The target is an acyl carrier protein from Actinomycetes: MSTDTIEAVRGVVAQHAALERDPATLAPDDDLFDAGMTSHRSVNLMMALEEELDVEFPDSALTRETFTSLRSIATAVDQVRG

The starting design is an 83-residue helical minibinder: SRLRRRLRRAFDAIKNLLERLADDYAAGDPSLTVERIEFVLDLYEGWQRLAAAHPKYVDIPDDDQAEAERLAAAAREILEAMR

Co-folded model of the target and the binder:
């Protein structure tokens, strides 16, 4: 997992998750649901991540655990990319 | 359009997740938790809200939508049984 992937994910979160907290202030392990992420915002984020990063998440990655933090999302992206 | 394709992709993924919940419950799979069921149902609700906001971009057969609703109803029954 790379810092570049975490920063790419941060950008998508900033554009699509509509968090009340500035995504630039999120540490990679900060809990996104504590920062205002909801499950329906997670659907928008999933769609945006797949489009912007040109990946397709396996069904096993579509979990609350995956969407808990910038790092967990980035890990799932890197696993899809190989 | 991109939105049409993305809505269909998300629907297909969520429907597969709903099917997996039913399968895992029937098998007695210990990985099935209240939190997992709630998350999948919340994803489905989120998809429904997005689809209702963009009805002209929802290109999904009536049979597939009815099946997803049946699976969601079954998941809600499982959730009640587990609480």
């Amino acid at each position: 997992m790379s810092t570049d992937t975490i920063e790419a994910v941060r950008g998508v979160v900033a554009q699509h998750a509509a968090l009340e907290r500035d995504p630039a202030t999120l540490a990679p392990d900060d809990d996104l649901f504590d920062a205002g992420m909801t499950s329906h915002r997670s659907v928008n984020l999933m769609m945006a991540l797949e489009e912007e990063l040109d990946v397709e998440f396996p069904d096993s990655a579509l979990t609350r655990e995956t969407f808990t933090s910038l790092r967990s999302i980035a890990t799932a992206v890197d696993q899809v990319r190989g | 359009s991109r939105l049409r394709r993305r809505l269909r992709r998300a629907f297909d993924a969520i429907k597969n997740l709903l099917e997996r919940l039913a399968d895992d419950y029937a098998a007695g799979d210990p990985s099935l938790t209240v939190e997992r069921i709630e998350f999948v149902l919340d994803l489905y609700e989120g998809w429904q809200r997005l689809a209702a906001a963009h009805p002209k971009y929802v290109d999904i057969p009536d049979d597939d939508q009815a099946e997803a609703e049946r699976l969601a109803a079954a998941a809600r029954e499982i959730l009640e049984a587990m609480r």

The target site combines hydrophobic residues (V43, M46, M47, L62), acidic ones (E50, E51, E56, D59) and other polar ones (S39, H40, N44, T63, R64). The binder's first helix faces the acidic residues, M47 and L62, while its second meets the target's S39, V43, N44, T63 and R64.

Every structure and binding outcome here is a prediction from a modelled interface, and nothing is measured. Each step mutates the incumbent, the best design so far.

## Step 1: position 39

Problem: Is F to T at position 39 likely to make the binder stickier?

Solution: No, it is predicted to be far less sticky. F39, on helix 2, rests against the target's T63 and R64. Threonine leaves no reliably modelled complex, probably because it cannot cover the same surface.

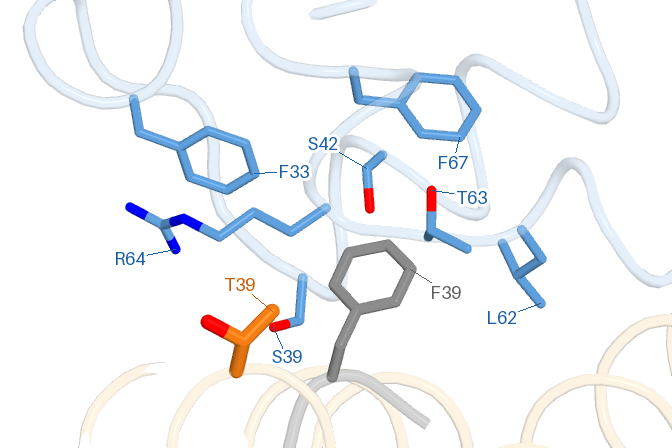
F to T at position 39 near target T63 and R64, with the old side chain gray, the new one orange and target residues blue. The close-ups each come from a single predicted structure, whose polar contacts are dashed; only those that persist from model to model count as bonds in the text.

## Step 2: positions 5 and 50

Problem: Is complex formation favoured or disfavoured by R to D at position 5 plus L to I at position 50?

Solution: Neither; predicted formation is about the same, so the incumbent stays. D5 gives up a marginal contact with target E51, while I50 keeps target N44 and adds V43. The effects may be small or may cancel.

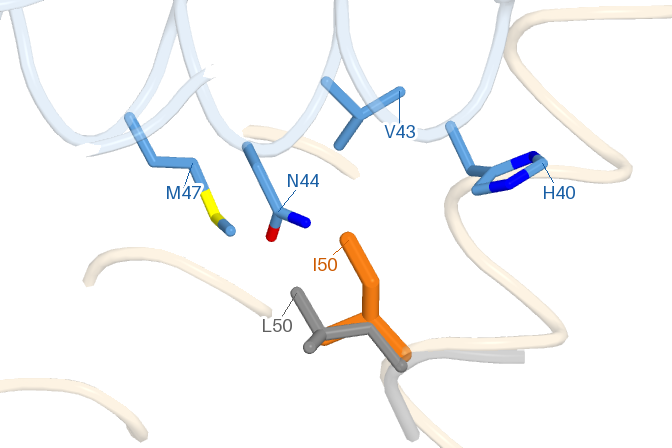
L to I at position 50, beside target V43 and N44.

## Step 3: positions 39 and 43

Problem: Up, down or flat: how does binding respond to F to Q at position 39 plus L to E at position 43?

Solution: Far down, in the prediction. Polar side chains replace the F39 ring and the leucine that lies against target V43, and no dependable pose emerges. Lost hydrophobic packing is a plausible cause, though the blame cannot be divided.

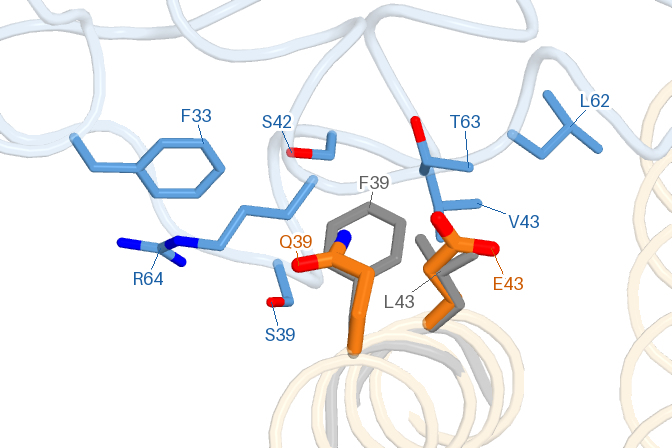
F to Q at position 39 and L to E at position 43, overlaid on the earlier pose near target V43, T63 and R64.

## Step 4: position 46

Problem: True or false: with G to R at position 46, the binder holds less tightly than the incumbent.

Solution: True, predicted binding is far weaker. The binder's G46 just grazes target H40, and the arginine variant cannot be placed with confidence. There may be no room for a long side chain.

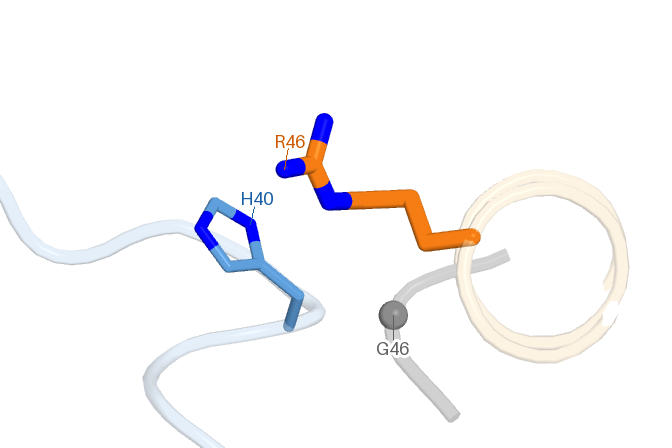
G to R at position 46, beside target H40.

## Step 5: position 9

Problem: Is R to W at position 9 likely to make the binder stickier?

Solution: No, it is expected to be less sticky. R9, on helix 1, forms salt bridges with target E50 and E56 and a hydrogen bond to the F57 backbone. Tryptophan trades these for packing against target M46 and L62, apparently a poor exchange.

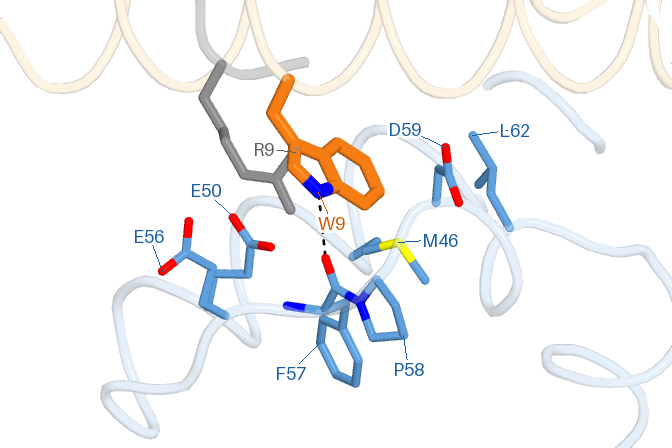
R to W at position 9, among target M46, E50, E56, F57 and L62.

## Step 6: position 9

Problem: Does R to Q at position 9 favour or disfavour complex formation?

Solution: Formation is predicted to be disfavoured. Glutamine keeps none of arginine's contacts steadily. Polarity alone seems insufficient here without the reach and positive charge.

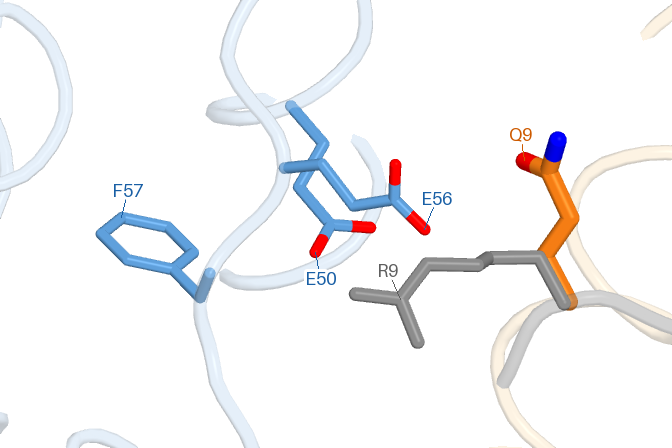
R to Q at position 9, near target E50, E56 and F57.

## Step 7: position 17

Problem: Up, down or flat: where does L to M at position 17 take binding?

Solution: Computed binding goes down. L17 nestles against target D59 and L62, whereas methionine leaves the pose uncertain. Both are hydrophobic, so leucine's branched shape may matter.

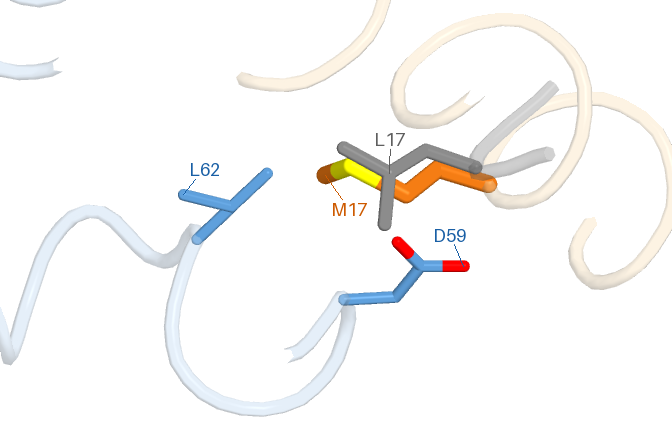
L to M at position 17, beside target D59 and L62.

## Step 8: position 17

Problem: True or false: R in place of L at position 17 loosens binding.

Solution: True, the predicted grip is weaker. Arginine could in principle pair with target D59, but no trustworthy pose appears. Leucine's compact fit against target L62 again looks preferable.

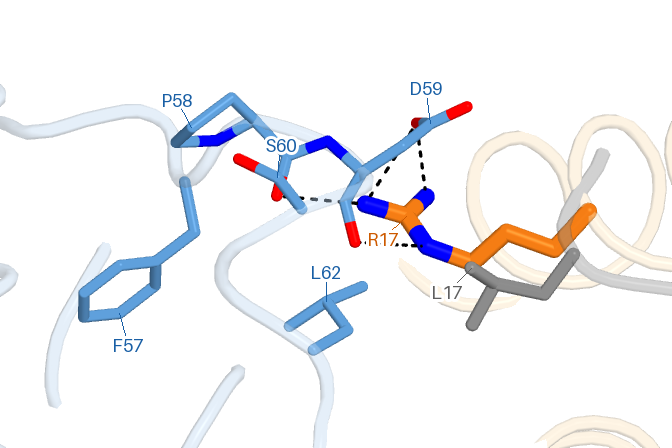
L to R at position 17, near target D59 and L62.

## Step 9: positions 9 and 39

Problem: Are R to Y at position 9 and F to Y at position 39 together likely to make the binder stickier?

Solution: No, the prediction is far less sticky, with no settled pose. Y9 cannot form arginine's salt bridges, and Y39 brings a hydroxyl into a packed spot. Either or both could be responsible.

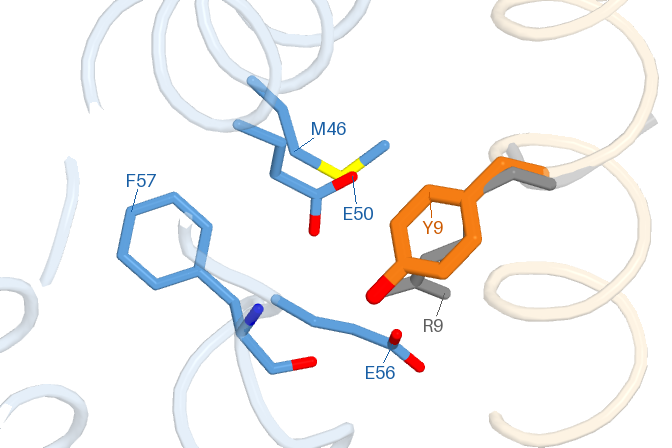
R to Y at position 9, overlaid on the earlier pose near target M46, E50, E56 and F57.

## Step 10: position 5

Problem: Is complex formation favoured or disfavoured by R to Y at position 5?

Solution: Favoured in the prediction, and this variant becomes the incumbent. R5 only brushes target E51, whereas Y5 hydrogen bonds to target E56. The binder's R49 also gains a hydrogen bond to target H40. A well-placed neutral donor seems worth more than a loosely engaged charge.

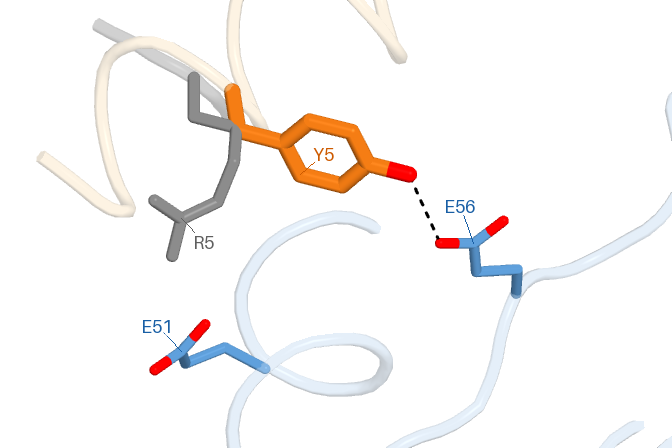
R to Y at position 5, near target E51 and E56.

## Step 11: position 9

Problem: Up, down or flat: with Y5 in place, how does R to W at position 9 affect binding?

Solution: Predicted binding falls sharply. W9 lies against target M46, M47 and E50, but arginine's salt bridges vanish. The binder also loses Y5's hydrogen bond to target E56 and R6's salt bridge to target E50, suggesting that R9 helps hold its neighbours in position.

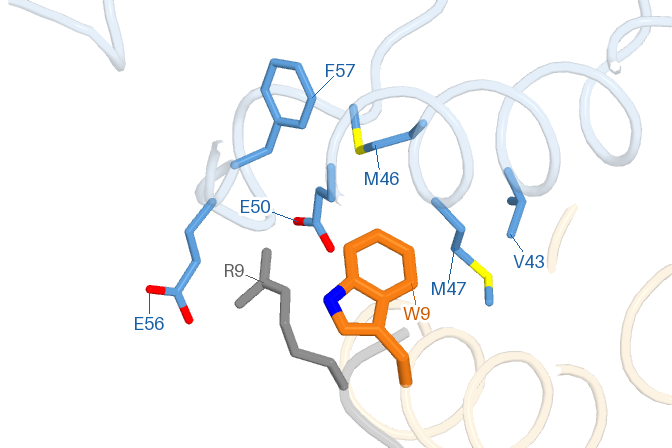
R to W at position 9, among target M46, M47, E50 and E56.

## Step 12: positions 9 and 17

Problem: True or false: R to E at position 9 plus L to F at position 17 weakens binding.

Solution: True, modelled binding is much weaker. The binder adopts a different pose, in which E9 has no steady partner and F17 touches target L62 but not D59. Repulsion between E9 and the target's acidic patch is plausible, though neither mutation is tested alone.

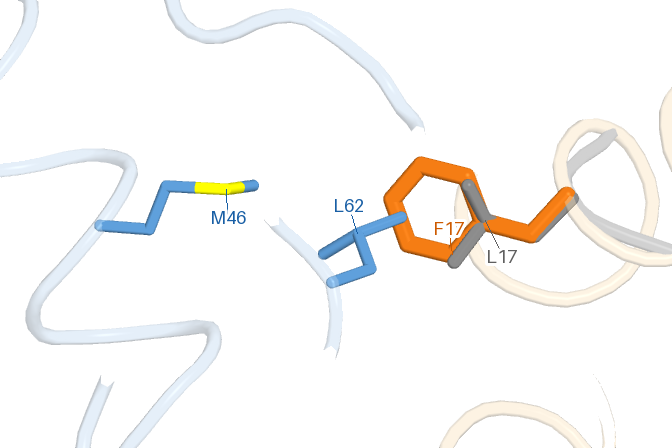
L to F at position 17 near target M46 and L62, with the old binder overlaid on the new pose.

## Step 13: positions 13 and 49

Problem: Are A to Q at position 13 and R to D at position 49 likely to make the binder stickier?

Solution: Yes, it is predicted to be stickier, and both mutations join the incumbent. A13 scarcely reaches target D59 and L62. Q13 packs against both and hydrogen bonds to D59 and the target's F57 backbone. D49, like R49, packs and hydrogen bonds with target H40.

Elsewhere, Y5 gains packing against target E56, while the binder's A10 and L17 lose it with target M47 and D59 respectively. The new contacts point to Q13, but its contribution is not isolated.

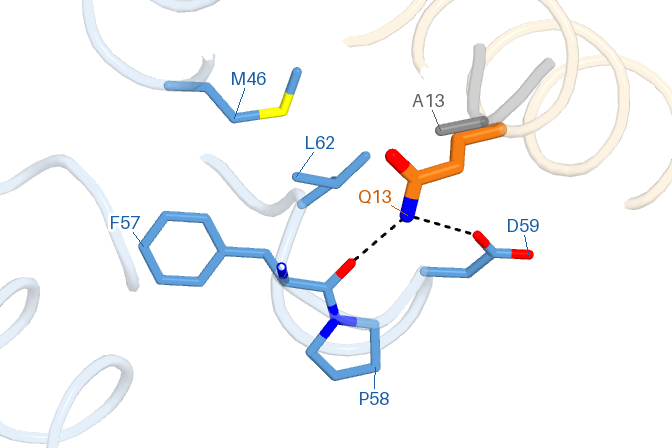
A to Q at position 13, near target F57, D59 and L62.

## Step 14: position 80

Problem: Is complex formation favoured or disfavoured by E to A at position 80?

Solution: Neither; the prediction hardly moves, and E80 stays. This position is on helix 3, where neither side chain makes lasting contact with the target.

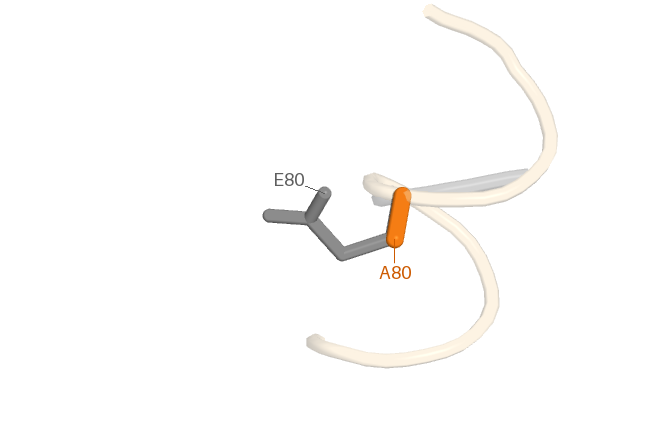
E to A at position 80, with no target residue close enough to draw.

## Step 15: position 43

Problem: Up, down or flat: how does L to I at position 43 affect binding?

Solution: Predicted binding goes up, making this the incumbent. L43 presses against target S42 and V43, while I43 only skims them and S39, so its own contacts do not explain the gain. The binder's nearby F39 now reaches target F67, hinting that isoleucine lets the ring settle better.

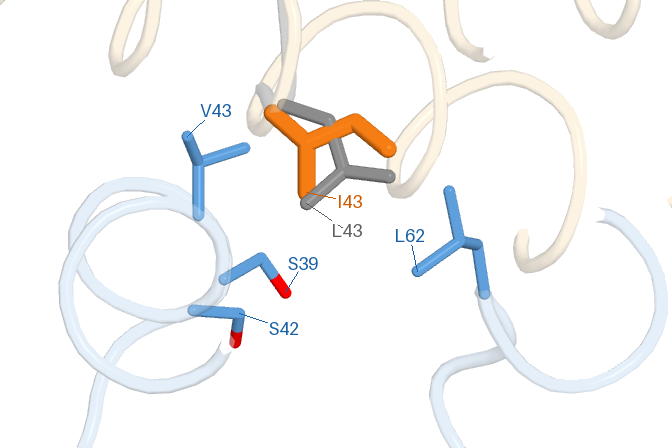
L to I at position 43, near target S39, S42 and V43.

## Step 16: position 13

Problem: True or false: with Q to H at position 13, the binder holds less tightly than the incumbent.

Solution: True, it is expected to hold less tightly. Histidine keeps glutamine's hydrogen bonds and adds packing against target M46 and P58. However, the binder's Y5 and R6 lose packing with target E56 and E51 respectively. The rigid ring may fit at the expense of the rest of the helix.

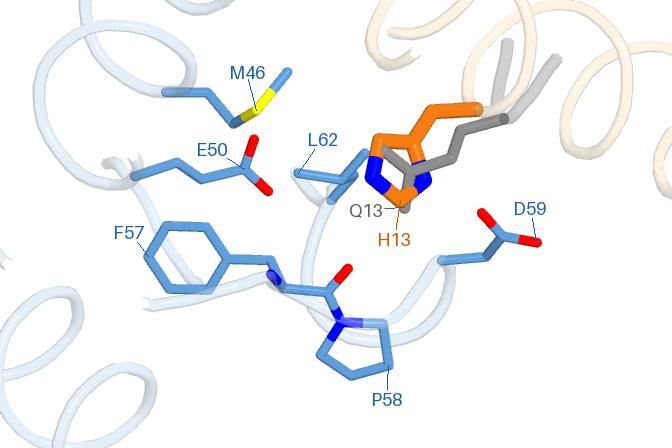
Q to H at position 13, among target M46, F57, P58, D59 and L62.

## Step 17: position 2

Problem: Is R to M at position 2 likely to make the binder stickier?

Solution: No, predicted stickiness is about unchanged, and R2 stays. Its salt bridge to target E51 gives way to a glancing contact, while the binder's R6 gains packing against target M47. This bridge may be dispensable, or its loss compensated.

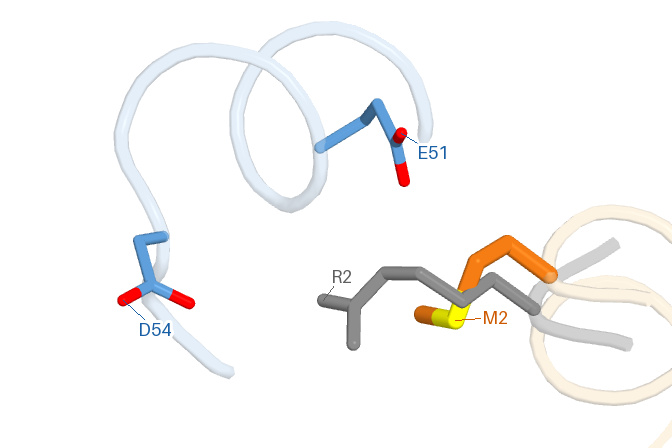
R to M at position 2, near target E51 and D54.

## What this target wants

The best design carries Y5, Q13, I43 and D49, and is predicted to bind far better than the start, with a confidently modelled interface: SRLRYRLRRAFDQIKNLLERLADDYAAGDPSLTVERIEFVLDIYEGWQDLAAAHPKYVDIPDDDQAEAERLAAAAREILEAMR

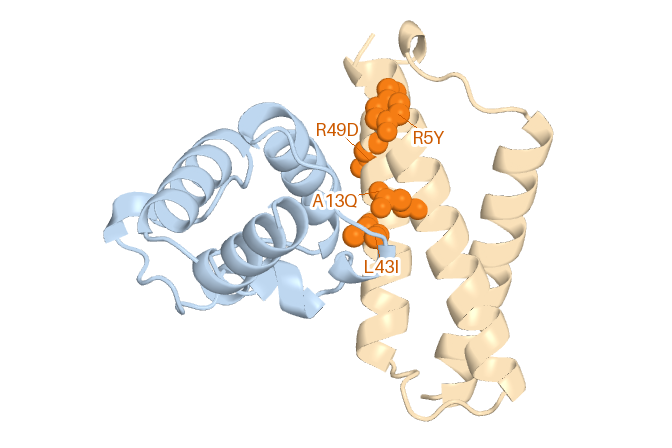
The final complex, with the target pale blue, the binder pale orange and side chains that differ from the start as orange spheres.

On the binder's first helix, the predictions favour donors that reach the target's acidic side chains and loop backbone. That means arginine at 9 for E50, E56 and F57, tyrosine at 5 for E56, and glutamine at 13 for F57 and D59. The binder's R6 adds salt bridges, and leucine at 17 suits target L62.

On the second helix, they favour phenylalanine at 39, seated among target S39, S42, L62, T63, R64 and F67, with isoleucine beside it at 43. Near target H40, glycine at 46 fares far better than arginine, and aspartate at 49 maintains a hydrogen bond.

They argue against giving up arginine at 9, placing a small polar residue at 39, lengthening the side chain at 17 or using histidine at 13. Extra packing at one position is not predicted to help when it costs the surrounding contacts with the acidic patch.